# Mutations in a nanobody directed at an HTH HARE-type domain-containing protein

The target was an HTH HARE-type domain-containing protein, modelled with this sequence: MLGQSLVLIHIILKILYEERSVTSSKLLKNLVLEKAARQKITISEKSINLIINQMNNTKKIEFTQKEGWKIKI

The starting nanobody (VHH), numbered sequentially along its chain, was: EVQLVESGGGVVQPGGSLRLSCAASGFTFSKNLMSWVRQAPGKGPEWVSWILPDGSRTFYADSVKGRFTISRDNSKNTLYLQMNSLRPEDTALYYCATDADDDGPGFSSSQGTLVTVSS

Predicted complex (target, then binder):
């Protein structure tokens, strides 16, 4: 059984891959919550914020003023 | 029905190499992000690597970066993990995972293949 942090990283990457970029942290969090609800995965908004920050700090994703959140190539 | 079947595990000496495979069926493999996860004895699951649906970017846990390489062949619906310079701490049950069903519960994962790194 996968831990919540692993599931959140996967969901965030899938959203950013499908959308190419997401203009704000608020929108990204809402998209994550929506996808988790459809897949019946229980997650907290606090966990989403922590994982977004972790992914940014480890250079898996980045925020730019022009595009917002995107997968870092 | 999503099915993920992995193979390629076994026993190797430190410094050795193994290549794991994960054969996928029951979903559109080429549209789905895939990952490898491992679980060492007595520990929780640890994310190892994932790869974007088109293969354009790969990501690794710091503990395996530079030693492991994830890849996919979308024409064969197969995911791979090349593991080089293996260490005893890489000993774990390795399995592949995805969330291929938007309407289904959670994630699908394979049953796992044991990799033992021991002298």
């Amino acid at each position: 059984m996968l831990g919540q942090s692993l599931v959140l990283i996967h969901i965030i990457l899938k959203i950013l891959y499908e959308e190419r970029s997401v203009t704000s942290s608020k929108l990204l969090k809402n998209l994550v919550l929506e996808k988790a609800a459809r897949q019946k995965i229980t997650i907290s908004e606090k966990s989403i914020n922590l994982i977004i920050n972790q992914m940014n700090n480890t250079k898996k994703i980045e925020f730019t003023q022009k595009e917002g959140w995107k997968i870092k190539i | 029905e999503v099915q993920l079947v992995e193979s390629g595990g076994g026993v190797v000496q430190p410094g050795g190499s193994l290549r794991l495979s994960c054969a996928a069926s029951g979903f559109t493999f080429s549209k789905n992000l895939m990952s490898w996860v491992r679980q060492a004895p007595g520990k929780g699951p640890e994310w190892v690597s994932w790869i974007l649906p088109d293969g354009s970017r790969t990501f690794y846990a710091d503990s395996v970066k530079g030693r492991f390489t994830i890849s996919r062949d979308n024409s064969k619906n197969t995911l791979y993990l090349q593991m080089n310079s293996l260490r005893p701490e890489d000993t774990a049950l390795y399995y592949c995972a995805t969330d291929a069903d938007d309407d289904g519960p959670g994630f699908s994962s394979s049953q796992g293949t044991l990799v033992t790194v021991s002298s």

All structures and changes in binding described here were predicted by computer, and none was measured experimentally.

1. The first mutant had glycine in place of the nanobody's Pro105 and was predicted to be tolerated, with no clear change from the starting design. Proline had only grazed the target's Gln39, and glycine made no lasting contact. The surrounding loop traded interactions: Asp101 gained salt bridges to target Lys35 and Arg38, and the backbone of Asp99 gained a hydrogen bond to target His10, while Asp102 lost its salt bridge to Lys35 and Gly106 its backbone hydrogen bond to Gln39. These changes may have offset one another. The starting design was kept.

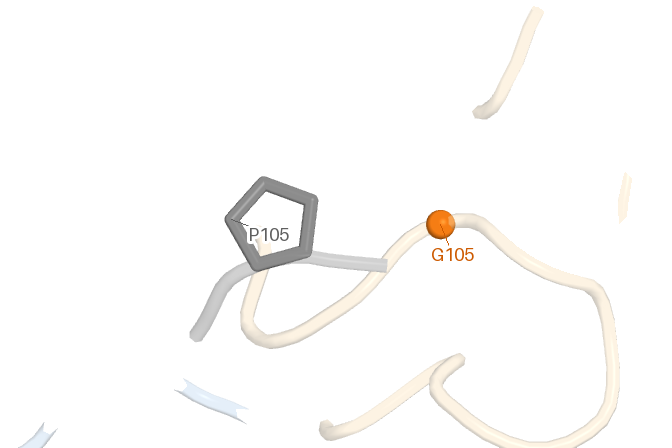
Glycine (orange) in place of Pro105 (gray), with the old binder laid onto the new pose and no target residue (blue in other close-ups) near enough to be drawn. Each close-up shows one of several predicted models, with close polar atoms joined by dashes; a bond that most other predictions lack is treated as absent in the text.

2. Valine in place of Leu33 brought a predicted gain. Leucine had packed against His10 and Leu13 on a target helix, and valine kept both contacts while also touching Lys14. The shorter side chain, which branches close to the backbone, may have fitted this helical surface better. The gain came even though the nanobody's Asp99 lost its packing and salt bridge with target Lys14, and Gly106 lost its backbone hydrogen bond to target Gln39. This mutant became the best design so far.

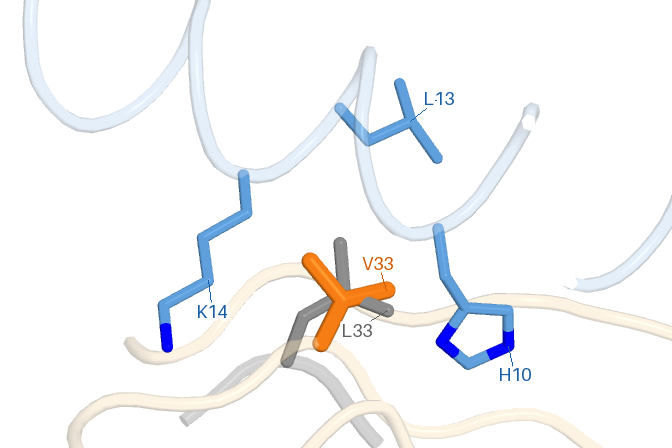
Valine in place of Leu33, with target residues His10, Leu13 and Lys14.

3. Serine in place of Asp54 was predicted to be damaging. Aspartate had both rested against the target's Tyr17 and formed a hydrogen bond with it, whereas serine kept only the packing. A carboxylate is a good acceptor for a tyrosine hydroxyl, and serine was perhaps too short to make an equivalent bond. Asp54 was retained.

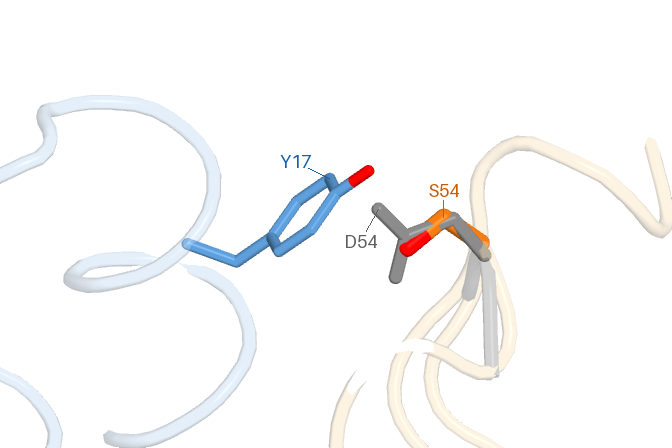
Serine in place of Asp54, with target residue Tyr17.

4. A predicted loss followed when glycine was put in place of the nanobody's Phe59. The phenyl ring had lain against target Leu13 and Lys60, both of which offer hydrocarbon surface, in lysine's case along the stem below its charge. The mutant could not be placed on the target with confidence, so its contacts were uncertain. Removal of the ring's packing was a plausible cause, and the mutation was dropped.

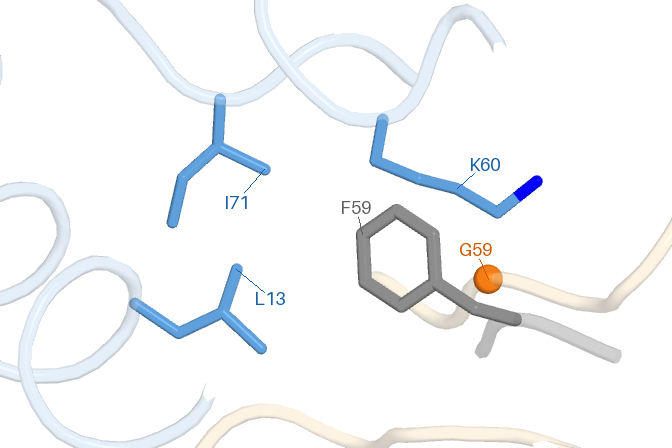
Glycine in place of Phe59, with target residues Leu13, Lys60 and Ile71.

5. With isoleucine in place of Phe59, the prediction was again a loss. Isoleucine still touched the target's Lys60 but no longer met Leu13. This suggested that hydrophobic character alone was insufficient here, and that the reach or flat shape of the ring mattered. Phenylalanine stayed.

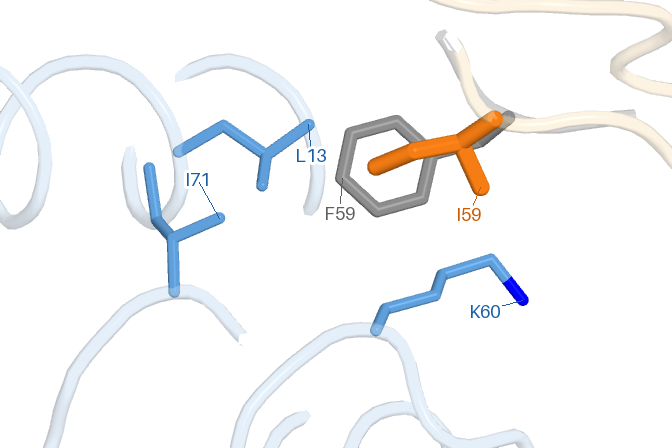
Isoleucine in place of Phe59, with target residues Leu13, Lys60 and Ile71.

6. Leucine in place of Arg57 was predicted to be damaging. Arginine had formed a hydrogen bond to the backbone of target Lys72 and packed against the neighbouring Ile73. Leucine preserved the packing, but its side chain had no donor to offer the backbone. Elsewhere, the nanobody's Phe107 lost contact with target Leu2. The polar tip of arginine thus appeared to contribute something that hydrocarbon could not, and Arg57 was kept.

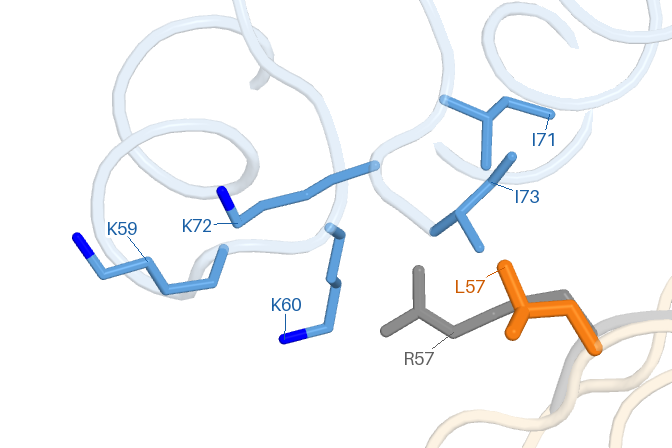
Leucine in place of Arg57, with target residues Lys59, Lys60, Ile71, Lys72 and Ile73.

7. Tyrosine in place of the nanobody's Ser35 produced a large predicted loss. Serine had sat against the target's His10 and formed a hydrogen bond with it. With tyrosine, no reliable arrangement of the complex emerged. Both residues have a hydroxyl, but tyrosine carries it at the far end of a bulky ring, for which there was probably no room so close to the target helix. The mutant was set aside.

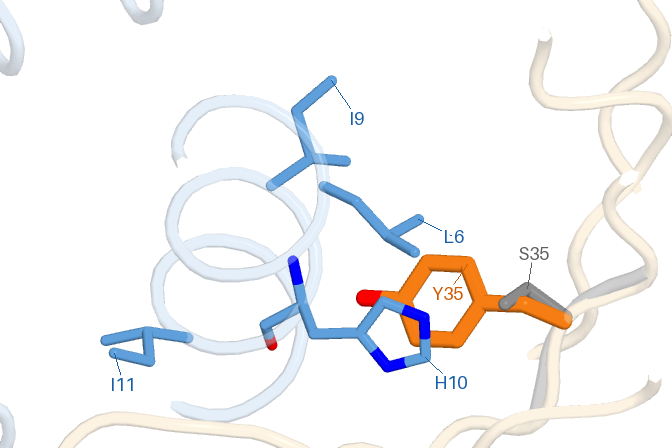
Tyrosine in place of Ser35, laid onto the earlier design's pose, with target residues Leu6, Ile9, His10 and Ile11.

8. Tyrosine in place of Phe59 was predicted to be damaging. The mutation added only a hydroxyl, yet the ring lost its contact with target Leu13 and retained only the one with Lys60. A polar group is costly to bury against leucine, and it may have shifted the ring away. An aromatic side chain was therefore not enough in itself, and Phe59 remained.

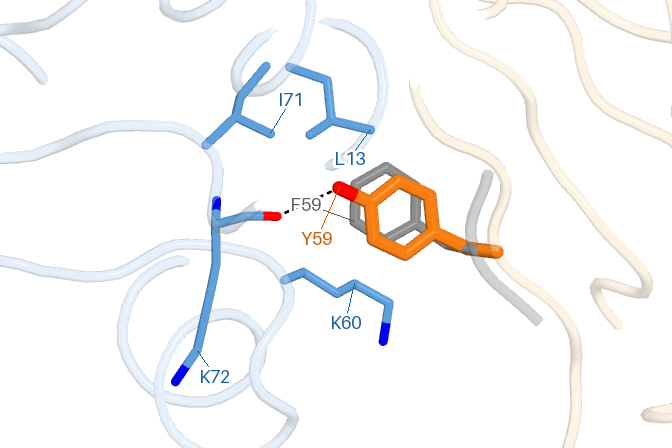
Tyrosine in place of Phe59, with target residues Leu13, Lys60, Ile71 and Lys72.

9. Putting tyrosine in place of Pro53 was predicted to be severely damaging. Proline had packed against the target's Tyr17, a common pairing of a small, rigid ring with an aromatic one. The mutant's position on the target was too uncertain for its contacts to be read. Added bulk, loss of proline's restraint on the loop, or both could have been responsible. Pro53 was retained.

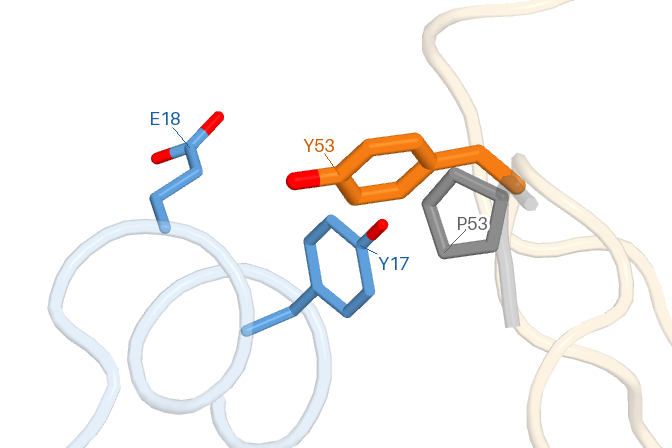
Tyrosine in place of Pro53, with target residues Tyr17 and Glu18.

10. Threonine in place of Asp101 was predicted to be tolerated. In the best design so far, aspartate formed a salt bridge with target Lys35 and touched Gln39. Threonine gave up the salt bridge, but packed against target Arg38 and Gln39 and formed a hydrogen bond with the latter. One set of contacts seemed to be worth about as much as the other, and the mutation was not carried forward.

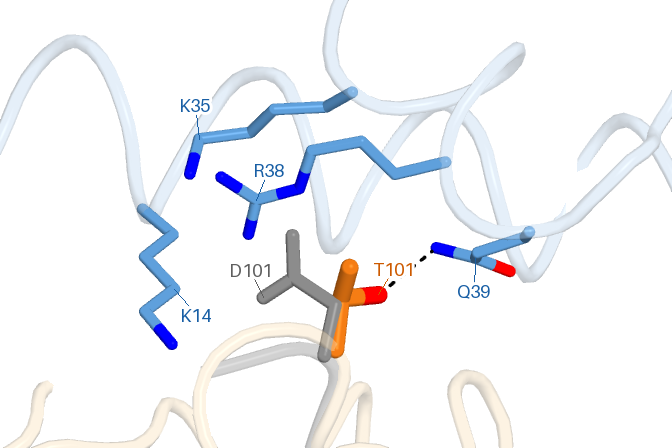
Threonine in place of Asp101, with target residues Lys14, Lys35, Arg38 and Gln39.

11. Glutamate in place of Phe59 gave a predicted loss. Although an acidic residue might in principle have paired with the target's Lys60, glutamate made no persistent contact at all. The ring's packing against Leu13 and Lys60 disappeared, as did a contact between the nanobody's Val37 and target Leu6. This part of the target seemed to reward nonpolar packing more than an opposite charge. The best design so far was unchanged.

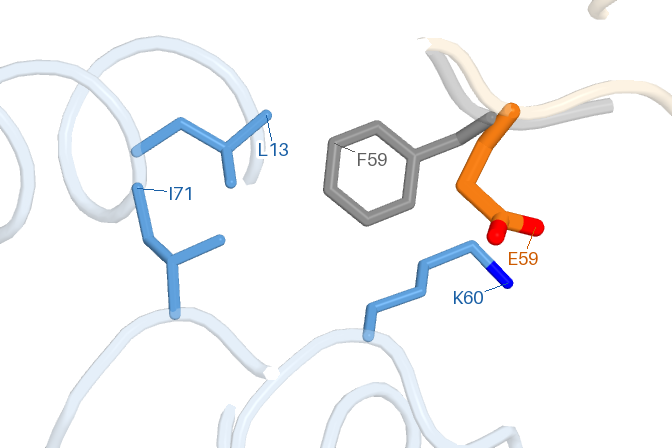
Glutamate in place of Phe59, with target residues Leu13, Lys60 and Ile71.

12. Tyrosine in place of Asp102 was predicted to be neutral. Aspartate had formed salt bridges with target Lys14 and Lys35, but had also lain near the like charge of target Glu18. Tyrosine found no stable partner. Relief of the repulsion may have balanced the lost attraction, or the salt bridges may have contributed little to begin with. Asp102 was left as it was.

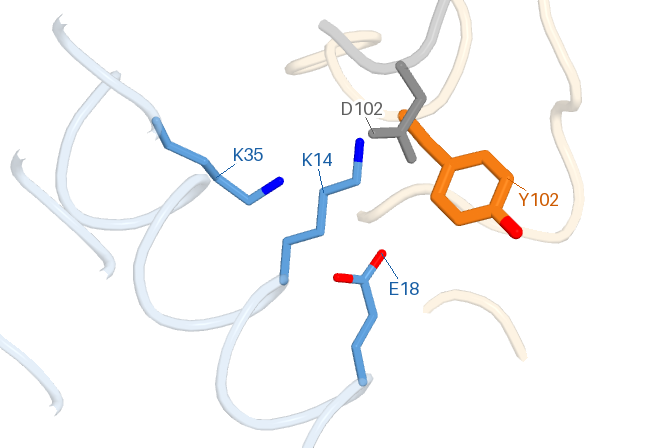
Tyrosine in place of Asp102, with target residues Lys14, Glu18 and Lys35.

13. Serine in place of Ala100 was predicted to be advantageous. Alanine had made no consistent contact, whereas serine formed a hydrogen bond to target Lys14 through its backbone. The backbone of the nanobody's Val33 also gained a hydrogen bond to target His10, and Asp99 gained packing against His10 while losing its hydrogen bond to target Gln39. Because the new bonds came from the backbone, serine may have acted indirectly, by adjusting how the loop sat against the helix. This mutant, carrying Val33 and Ser100, became the best design so far.

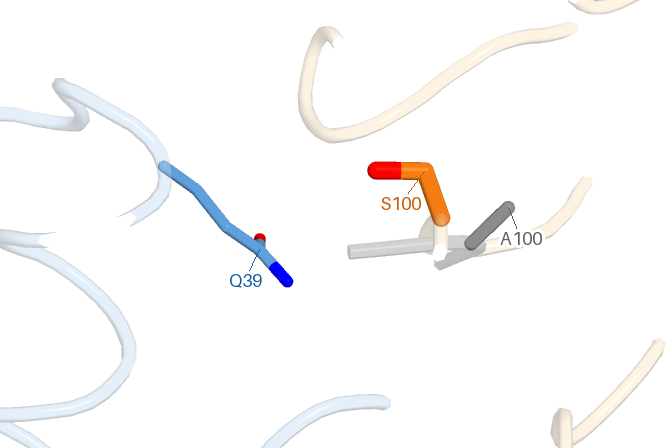
Serine in place of Ala100, with target residue Gln39.

14. Leucine in place of Ser100 led to a large predicted loss. The backbone hydrogen bond to target Lys14 vanished, and leucine made no lasting contact of its own. The nanobody's Val33 lost its hydrogen bond to target His10, and Phe107 lost its packing against target Leu6. A hydrogen bond from Asp99 to target Gln39 and a salt bridge from Asp101 to target Lys35 appeared but did not compensate. Since alanine and serine had both fared better, the position probably needed a small side chain. Ser100 was kept.

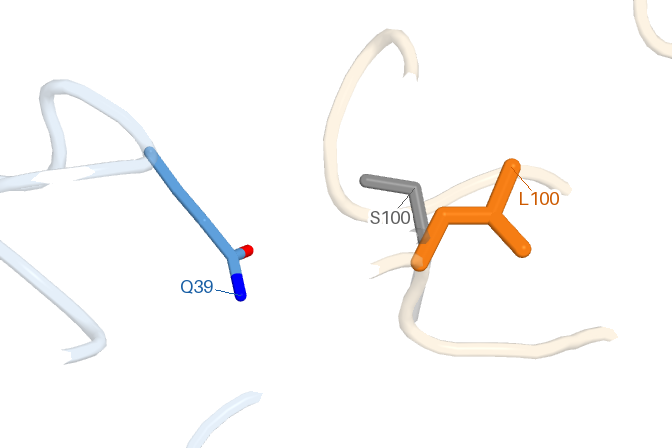
Leucine in place of Ser100, with target residue Gln39.

15. Asparagine in place of Gly104 was predicted to be tolerated. Neither residue held a contact with the target, although their neighbours' contacts shifted. Pro105 came to rest against target Gln39, and Gly106 formed a backbone-to-backbone hydrogen bond with it, while Asp99 lost its packing against target His10 and Asp102 its salt bridge to target Lys35. The loop again appeared able to exchange contacts at little cost. Glycine was retained.

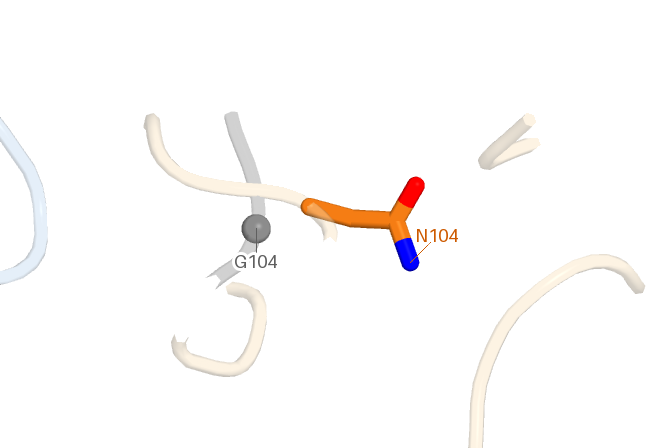
Asparagine in place of Gly104, with no target residue near enough to be drawn.

16. Isoleucine in place of Trp50 yielded a predicted gain. Tryptophan had packed against target Ile9, His10, Leu13 and Lys60, whereas isoleucine touched only Leu6. Elsewhere, the nanobody's Arg57 gained a hydrogen bond to the backbone of target Lys59. The contacts did not fully explain the result, since much packing was lost, but the smaller hydrophobic side chain may have let the two surfaces settle together more comfortably. Ile50 joined Val33 and Ser100 in the best design so far.

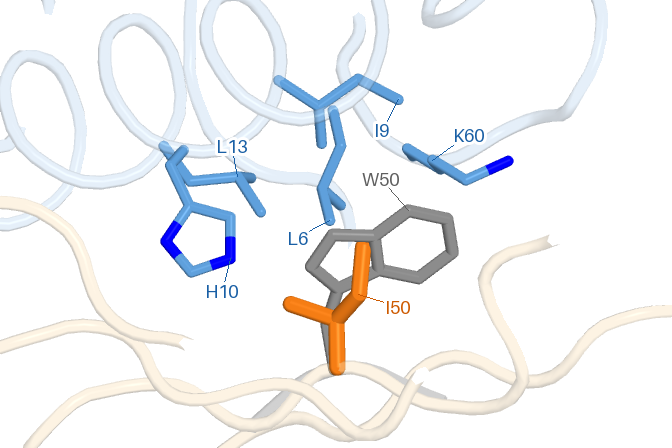
Isoleucine in place of Trp50, with target residues Leu6, Ile9, His10, Leu13 and Lys60.

17. Valine in place of Phe59 was predicted to be strongly damaging. Like isoleucine and tyrosine at this position, valine kept the contact with target Lys60 and lost the one with Leu13. New packing between the nanobody's Arg57 and target Lys72 did not make up for it. The size of the loss might have reflected valine's short reach, or a greater reliance on Phe59 once Trp50 no longer covered Leu13, and this mutant could not distinguish the two. Phe59 was kept.

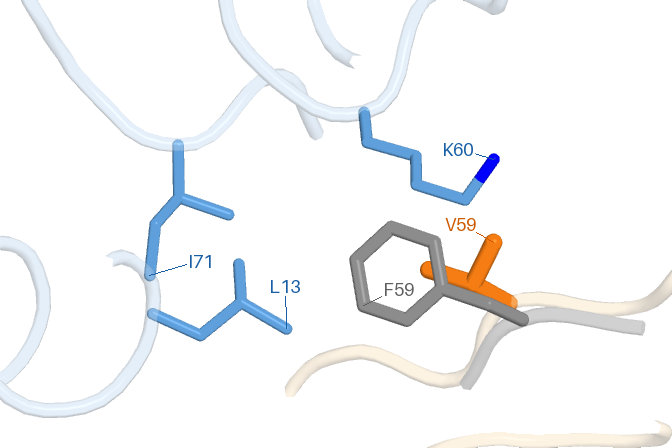
Valine in place of Phe59, with target residues Leu13, Lys60 and Ile71.

The best design overall was mutant 16, with valine in place of Leu33, isoleucine in place of Trp50 and serine in place of Ala100. It represented a large predicted gain over the starting nanobody, and its interface was modelled with moderate confidence.

Its sequence was: EVQLVESGGGVVQPGGSLRLSCAASGFTFSKNVMSWVRQAPGKGPEWVSIILPDGSRTFYADSVKGRFTISRDNSKNTLYLQMNSLRPEDTALYYCATDSDDDGPGFSSSQGTLVTVSS

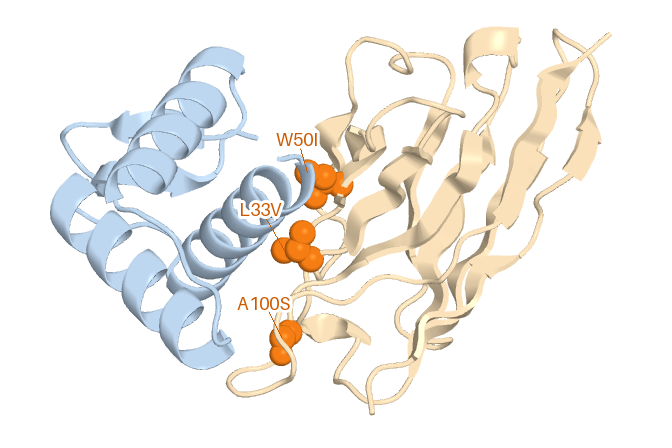
The whole final complex, with the target in pale blue, the nanobody in pale orange and the side chains that differ from the start as orange spheres.

The predictions favored a binder that fitted closely along the target helix bearing Leu6, His10, Leu13, Lys14 and Tyr17. On the nanobody, the compact hydrophobic residues Val33 and Ile50 did better than their larger predecessors, while Trp47, Leu52 and Phe107, which were never varied, supplied further packing. Small residues with a hydroxyl were favored at nanobody positions 35 and 100, which joined Asn32 and Asp99 in hydrogen bonding to target His10 or Lys14 through side chain or backbone. The target's Tyr17 was best served by Pro53 for packing and Asp54 for a hydrogen bond, and its loop backbone at Lys59 and Lys72 by the long hydrogen bond donor Arg57. At nanobody position 59, phenylalanine, spanning target Leu13 and Lys60, was preferred to every alternative tried.

The predictions argued against bulky side chains at nanobody positions 35, 53 and 100, against replacing Phe59, and against giving up the hydrogen bonds of Asp54 and Arg57. Positions 101, 102, 104 and 105 each tolerated the one mutation tried, which suggested that the salt bridges and other contacts of that stretch mattered less than the fit against the helix.